The target is the large ribosomal subunit protein bL12 C-terminal domain-containing protein from Corynebacterium.

Target sequence: MFGKNDAEIQSLKLRISALEETAARQQQLIDQLLQATELQPSIPRSLMPRTSALHPEVLALLNDGKEIAAIKRHREITGAGLKEAKDAIDREKSQRGR

Starting binder: SKYLYMLQFLQQLKQFIKQNEQQLLQQAVQEMKQAESEYEQKMVVISLLIKVMEKHPQLEQQIDEVATENFDDVIEEMKEWIKQQQ

Folding the sequences together gives this model.
Amino acid sequence: MFGKNDAEIQSLKLRISALEETAARQQQLIDQLLQATELQPSIPRSLMPRTSALHPEVLALLNDGKEIAAIKRHREITGAGLKEAKDAIDREKSQRGR
Amino acid sequence: SKYLYMLQFLQQLKQFIKQNEQQLLQQAVQEMKQAESEYEQKMVVISLLIKVMEKHPQLEQQIDEVATENFDDVIEEMKEWIKQQQ
């Protein structure tokens, strides 16, 4: 028969396991962020490498000056949020220097 | 229909902006007055939505969902609404 302390120990084990998974995920995200930060701060914006290319259809729309359509198409292809899609389009425009 | 869902959500979003983000709304109104093309008007709408999403992350998923399903209609509805606030 499990006593009161056994139930508390089991609950703590589950909470510790969940915290360990969270900490590992956080550490992985921190490592990824530090790698991105070290690349970005040491490289001028005009010289930063492109980490992901926009789909050719999105690039074609952007090349035609159809930015809203490019944002829409990018979201359709990638499932990106509106903010993420606009940021991706803005990054591509910034890399072009105008 | 998905169109009716869009209208219902946008009605709620419009009221939320009026009640909680009057400064963002007035900025969008001023930008809409200065917009000289339909493209610039649409960008005012997109900018407002992004600013709302930035300040209210809990709304981001619904805004993205509605705008994905009905992008052109969302832009037109919000554009006309901002013009009415002048």
């Amino acid at each position: 028969m499990f006593g009161k302390n056994d139930a508390e120990i089991q609950s703590l084990k589950l909470r510790i396991s969940a915290l360990e998974e969270t900490a590992a995920r956080q550490q992985q995200l921190i490592d990824q962020l530090l790698q991105a930060t070290e690349l970005q701060p040491s490289i001028p914006r005009s010289l930063m490498p492109r980490t992901s290319a926009l789909h050719p259809e999105v690039l074609a729309l952007l090349n035609d000056g159809k930015e809203i359509a490019a944002i829409k198409r990018h979201r359709e292809i990638t499932g990106a949020g509106l903010k993420e899609a606009k940021d991706a389009i803005d990054r591509e425009k910034s890399q072009r220097g105008r | 229909s998905k169109y009716l869902y869009m209208l219902q959500f946008l009605q709620q979003l419009k009221q939320f902006i009026k009640q909680n983000e009057q400064q963002l709304l007035q900025q969008a109104v001023q930008e809409m007055k200065q917009a000289e093309s339909e493209y610039e008007q649409k960008m005012v709408v997109i900018s407002l939505l992004i600013k709302v999403m930035e300040k209210h992350p809990q709304l981001e998923q619904q805004i993205d969902e509605v705008a994905t399903e009905n992008f052109d209609d969302v832009i037109e509805e919000m554009k006309e609404w901002i013009k009415q606030q002048q």

All structures and outcomes here are computed, so every statement about binding is a prediction from a modeled interface, not a measurement.

What happens when the binder takes tyrosine in place of Leu49, in helix 3, and glutamate in place of Ala67, in helix 4? Predicted binding is about the same. Neither design settles into a reliable position on the target, so there are no contacts to interpret. The starting binder remains the reference, the best design so far, on which each trial builds.

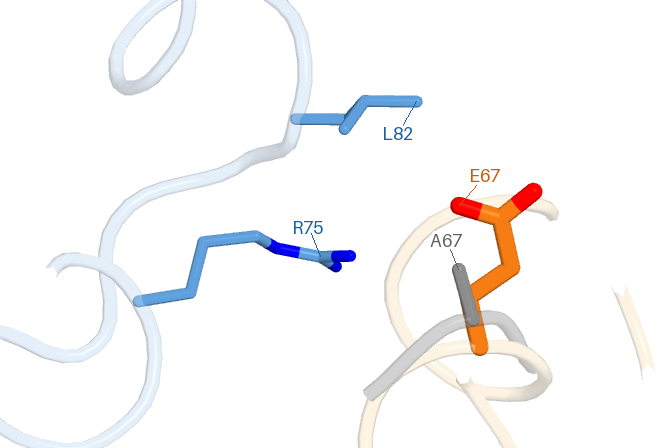
Glutamate in place of Ala67 near target Arg75 and Leu82, with the old binder overlaid on the new pose (old side chain gray, new orange, target blue). Throughout, dashed lines are the polar contacts of just the one model drawn; a bond that most other predictions lack is treated as absent in the text.

How does the binder fare with leucine in place of Lys42, in helix 3, and proline in place of Asp64, in helix 4? It ranks lower, and its placement is still uncertain. Proline can disrupt a helix, but this trial cannot separate the mutations.

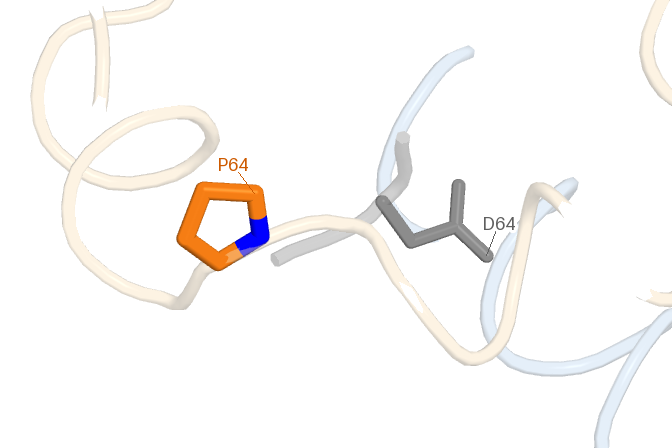
Proline in place of Asp64, overlaid, with no target residue close enough to draw.

What about glycine alone in place of the binder's Lys42? The ranking is essentially unchanged. Removing the side chain leaves the docking unresolved, and the starting design stays the reference.

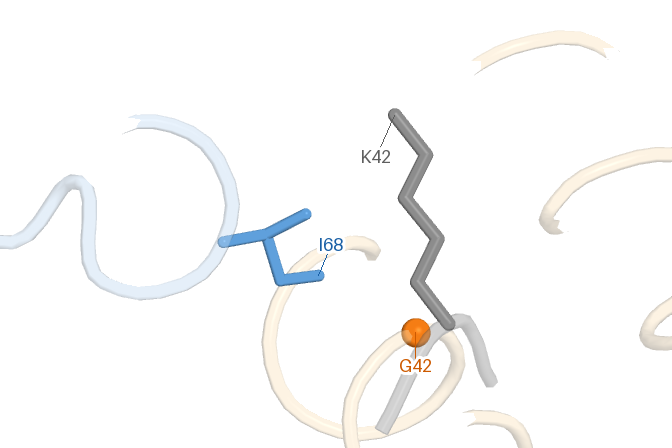
Glycine in place of Lys42, with target Ile68.

What if the binder gets phenylalanine in place of Ile50, in helix 3, and tyrosine in place of Asp64? The pair is computed to be unfavorable. The added rings produce no dependable binding mode, so contacts cannot explain the drop.

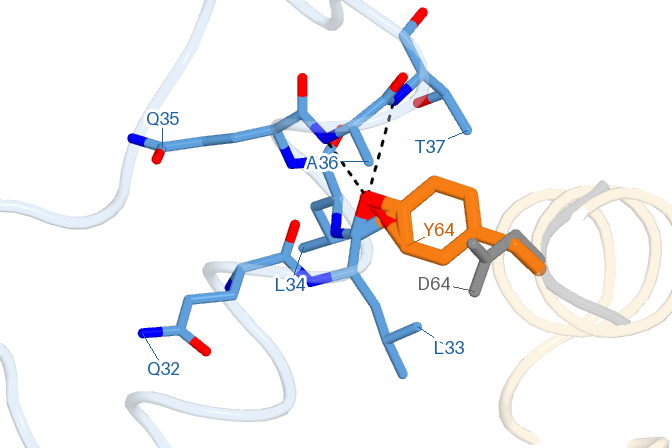
Tyrosine in place of Asp64, overlaid, with target Gln32 through Thr37.

Does it matter if the binder has glutamine in place of Glu54, in helix 3, and histidine in place of Ala67? Predicted binding hardly moves. Where the binder sits remains unclear, and neither mutation is kept.

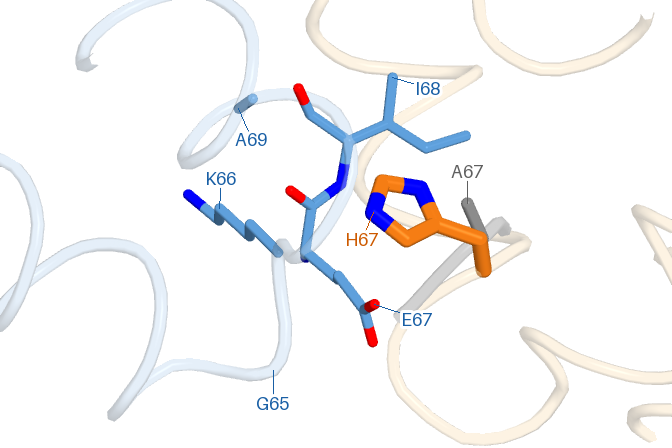
Histidine in place of Ala67, overlaid, with target Gly65 through Ala69.

What does leucine in place of the binder's Ala67 do? Predicted binding is far stronger. The binder now adopts a well-defined pose, with Leu67 against the target's Leu82. Leucine reaches farther than alanine and is greasier than glutamate or histidine, which probably suits this hydrophobic spot. This design becomes the reference.

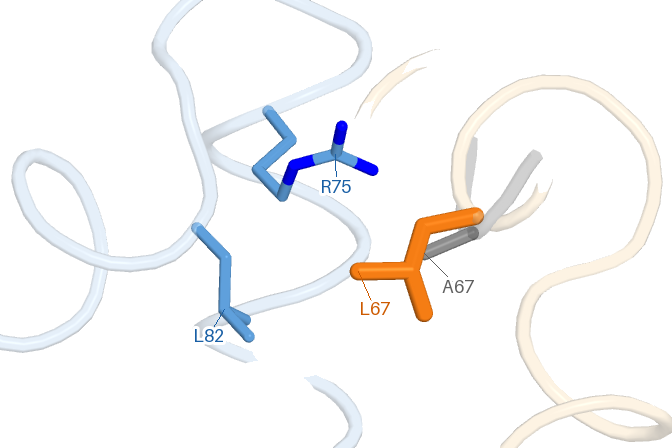
Leucine in place of Ala67, with target Arg75 and Leu82.

How about arginine in place of Met43, in the binder's helix 3? It is predicted to be tolerated, with no real gain. Methionine rests against the target's Glu67, Ile68 and Lys86. Arginine trades that packing for a salt bridge to Glu67, but approaches the target's similarly charged Lys93. The pose shifts, bringing binder Ile46 against target Lys86. Gains and losses may cancel, and the reference stands.

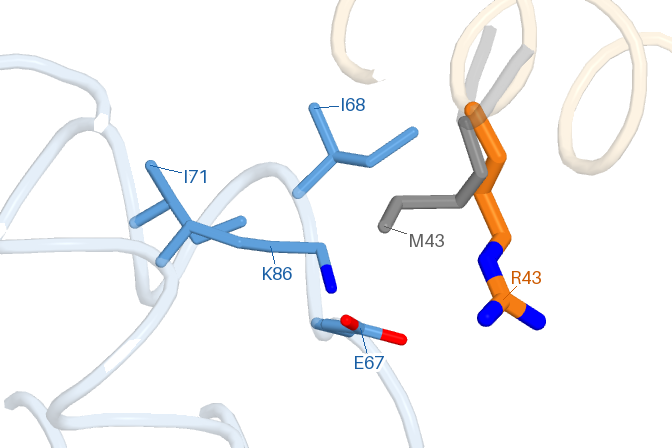
Arginine in place of Met43, with target Glu67, Ile68, Ile71 and Lys86.

What comes of tyrosine in place of the binder's Leu49 together with asparagine in place of its Thr68, in helix 4? The design ranks much lower. Yet tyrosine still touches target Leu82, as leucine does, and asparagine keeps threonine's hydrogen bond to target Arg75. The contacts do not account for the loss.

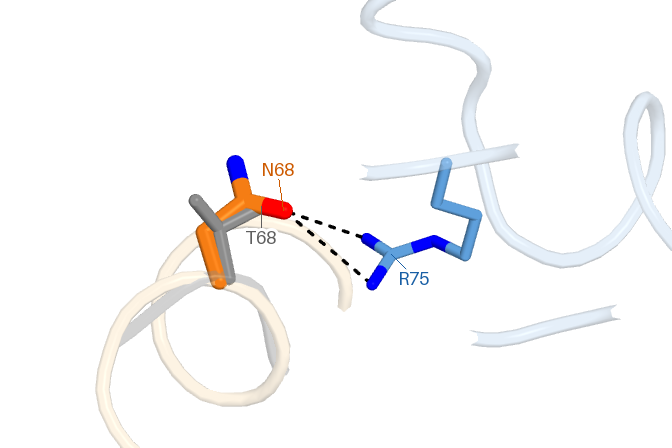
Asparagine in place of Thr68, overlaid, with target Arg75.

And valine in place of Lys42 with leucine in place of Met53, both in the binder's helix 3? Predicted binding is weaker. Valine preserves lysine's contact with target Ile68, but leucine lacks methionine's steady hold on target Leu82. As the binder shifts, its Met43 leaves target Glu67 and Lys86, and its Ile46 leaves Leu82. Thinner packing is a plausible cause, though either mutation could be responsible.

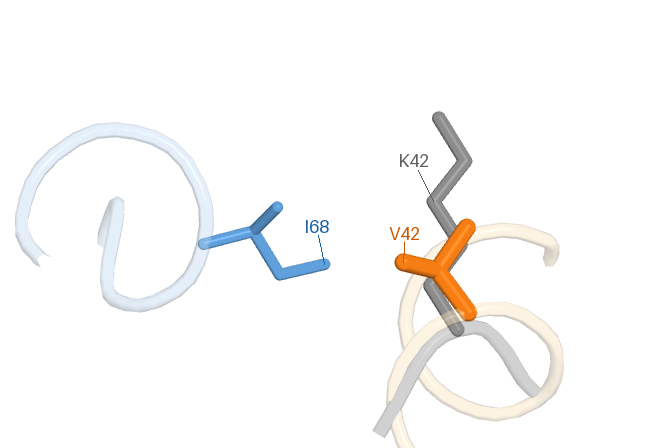
Valine in place of Lys42, with target Ile68.

What follows from lysine in place of the binder's Asp64 and leucine in place of its Phe71, in helix 5? The combination is predicted to be severely damaging, and the pose is no longer trustworthy. In the reference, Asp64 makes a salt bridge and a backbone hydrogen bond with target Arg75, touches Gly81 and hydrogen bonds to the backbone of Leu82. Phe71 lies against target Ile68 and Lys72. Lysine would likely repel Arg75 and leucine offers less surface than a ring, so both are suspects.

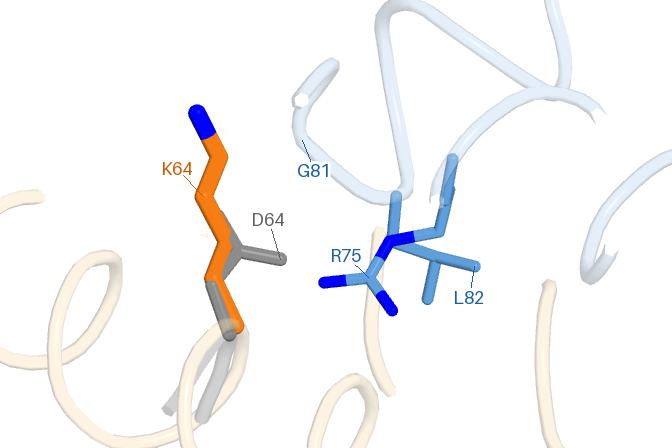
Lysine in place of Asp64, laid onto the earlier pose, with target Arg75, Gly81 and Leu82.

What does histidine in place of the binder's Phe71 do by itself? Predicted binding is much weaker. Histidine keeps the contact with target Lys72 but loses Ile68, and in the shifted pose binder Met43 parts from target Glu67. A smaller, more polar ring seems a poor cover for the hydrophobic Ile68.

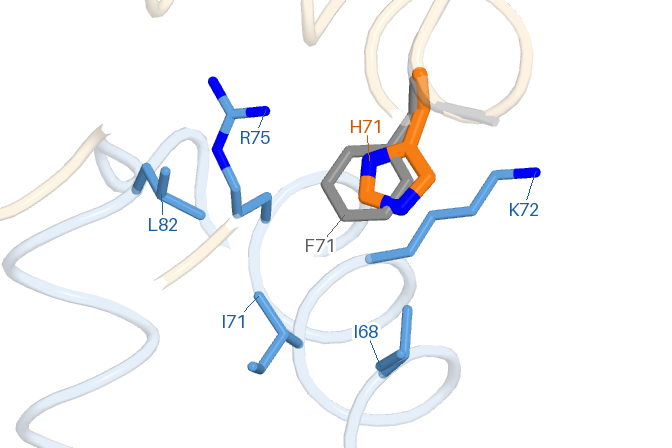
Histidine in place of Phe71, with target Ile68, Ile71, Lys72, Arg75 and Leu82.

How does glutamate do in place of Tyr39, in the binder's helix 3? It is computed to be favorable. Tyrosine leans on target Lys66 and Ile68. Glutamate still touches Ile68 and adds hydrogen bonds to the backbone of target Glu67 and Ile68. These residues begin a helix, where exposed backbone NH groups typically welcome a carboxylate. That may outweigh binder Ile46 slipping off Ile68 as the pose adjusts. The mutation joins Leu67 in the new reference.

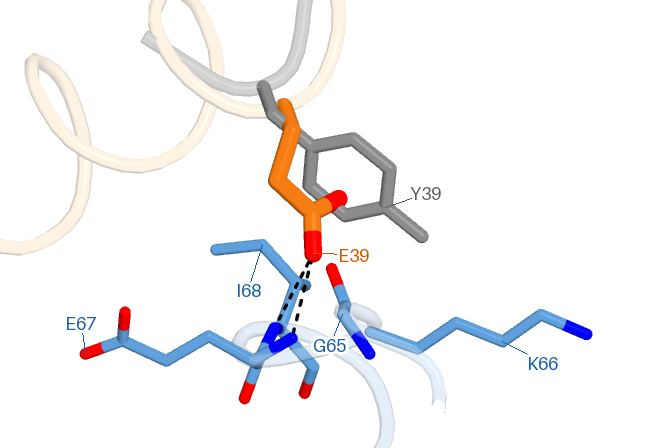
Glutamate in place of Tyr39, with target Gly65, Lys66, Glu67 and Ile68.

What if the binder carries leucine in place of Glu54 and phenylalanine in place of Leu67? It ranks about level with the reference, which stays. Leucine keeps glutamate's packing on target Lys83 without the salt bridge, and phenylalanine takes over the contact with target Leu82. The pose shifts and binder Phe71 reaches target Ile71. Meanwhile binder Leu49 and Asp72 lose their packing on target Leu82 and Lys72, respectively, and Asp64 loses its salt bridge to target Arg75. The contacts do not make clear why this costs so little.

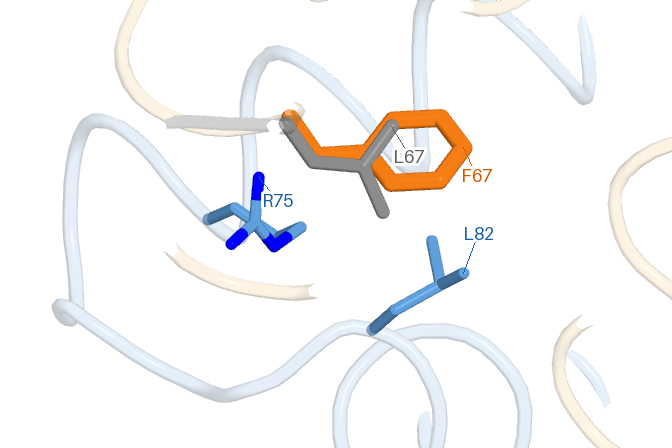
Phenylalanine in place of Leu67, overlaid, with target Arg75 and Leu82.

What is the effect of isoleucine in place of the binder's Phe71? It is computed to be strongly unfavorable. Like histidine, isoleucine touches target Lys72 but misses Ile68. The binder moves, bringing its Ile46 and Ile75 onto Ile68 while its Asp72 stops packing on Lys72. Being hydrophobic is apparently not enough here, and phenylalanine's size and shape seem to matter.

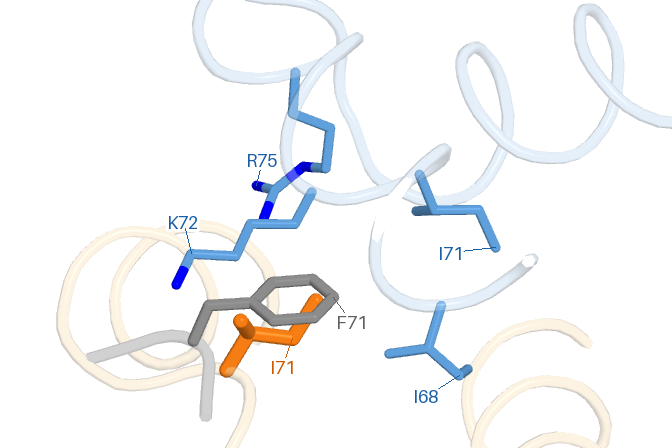
Isoleucine in place of Phe71, with target Ile68, Ile71, Lys72 and Arg75.

How does the binder's helix 3 respond to lysine in place of Met43 and valine in place of Ile46? The pair is predicted to be advantageous. Lysine gives up methionine's contact with target Lys86 and sits near the positive Lys93, but forms a salt bridge to target Glu67. Unlike arginine earlier, it also keeps the packing on Glu67 and Ile68. Valine touches both target Ile68 and Leu82, where isoleucine meets only Leu82. Either could drive the gain, and both enter the reference.

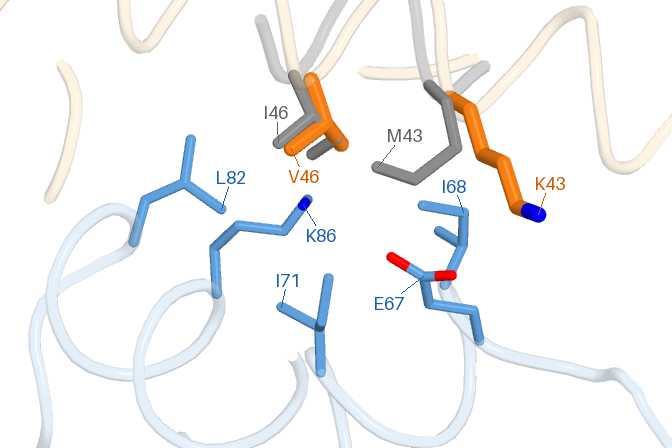
Lysine in place of Met43 and valine in place of Ile46, with target Glu67, Ile68, Ile71, Leu82 and Lys86.

What about valine in place of Leu67 and aspartate in place of Thr68, neighbors in the binder's helix 4? Predicted binding is far weaker. Leucine's packing on target Leu82 and threonine's hydrogen bond to target Arg75 disappear, and the replacements only graze Arg75. Binder Glu60 moves away from the similarly charged target Glu84, but that does not rescue the design. Valine may be too short, like alanine, although aspartate could share the blame.

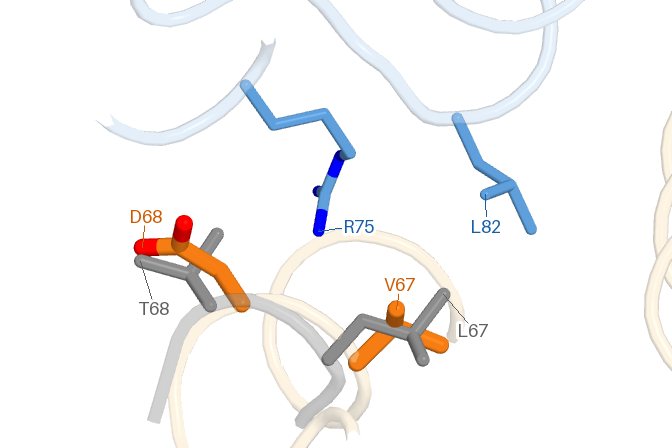
Valine in place of Leu67 and aspartate in place of Thr68, with target Arg75 and Leu82.

Does threonine in place of Glu60, in the binder's helix 4, change anything? The ranking stays about the same, and the mutation is not kept. It removes a negative charge near target Glu84, but threonine finds no lasting partner as the pose shifts. That repulsion probably costs little.

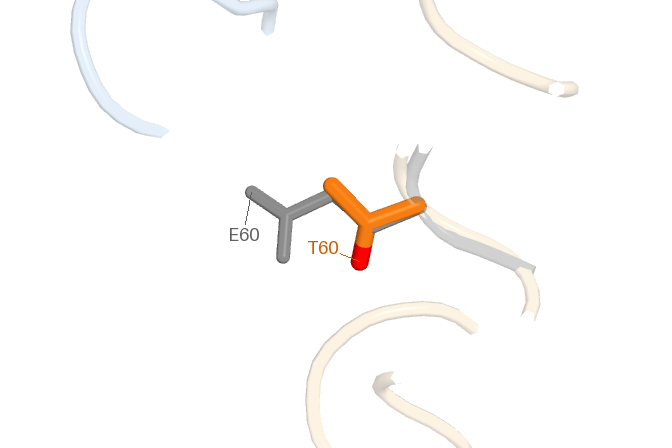
Threonine in place of Glu60, overlaid, with no target residue close enough to draw.

The best design overall carries Glu39, Lys43, Val46 and Leu67. It ranks far above the starting binder, and its interface is modeled with confidence.

Final binder: SKYLYMLQFLQQLKQFIKQNEQQLLQQAVQEMKQAESEEEQKKVVVSLLIKVMEKHPQLEQQIDEVLTENFDDVIEEMKEWIKQQQ

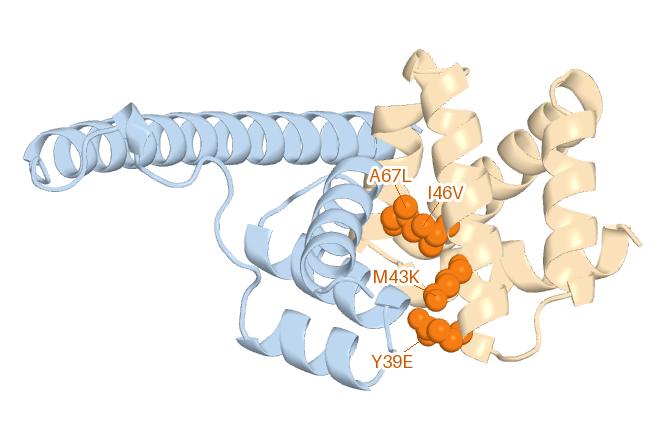
The final complex, target pale blue and binder pale orange, with side chains that differ from the start as orange spheres.

The predictions favor hydrophobic cover for the target's Leu82 and Ile68. Binder Val46, Leu49, Ile50, Met53 and Leu67 gather around Leu82. Position 67 appears to need a sizable nonpolar side chain: leucine brings a large gain, and phenylalanine is tolerated alongside another mutation. Binder position 71 favors phenylalanine, spanning target Ile68 and Lys72.

Around this core, the favored design matches polar groups to the target. Binder Glu39 meets the backbone of target Glu67 and Ile68, while Lys43 pairs with the Glu67 side chain. Binder Asp64 and Thr68 hold target Arg75, and Asp72 pairs with target Lys72.

The clearest changes to avoid are histidine or isoleucine at binder position 71. Replacing Asp64 or Thr68, shortening Leu67 or swapping out Met53 also looks risky, though those losses all come from paired mutations. Adding a salt bridge or removing a like charge does not by itself ensure stronger predicted binding.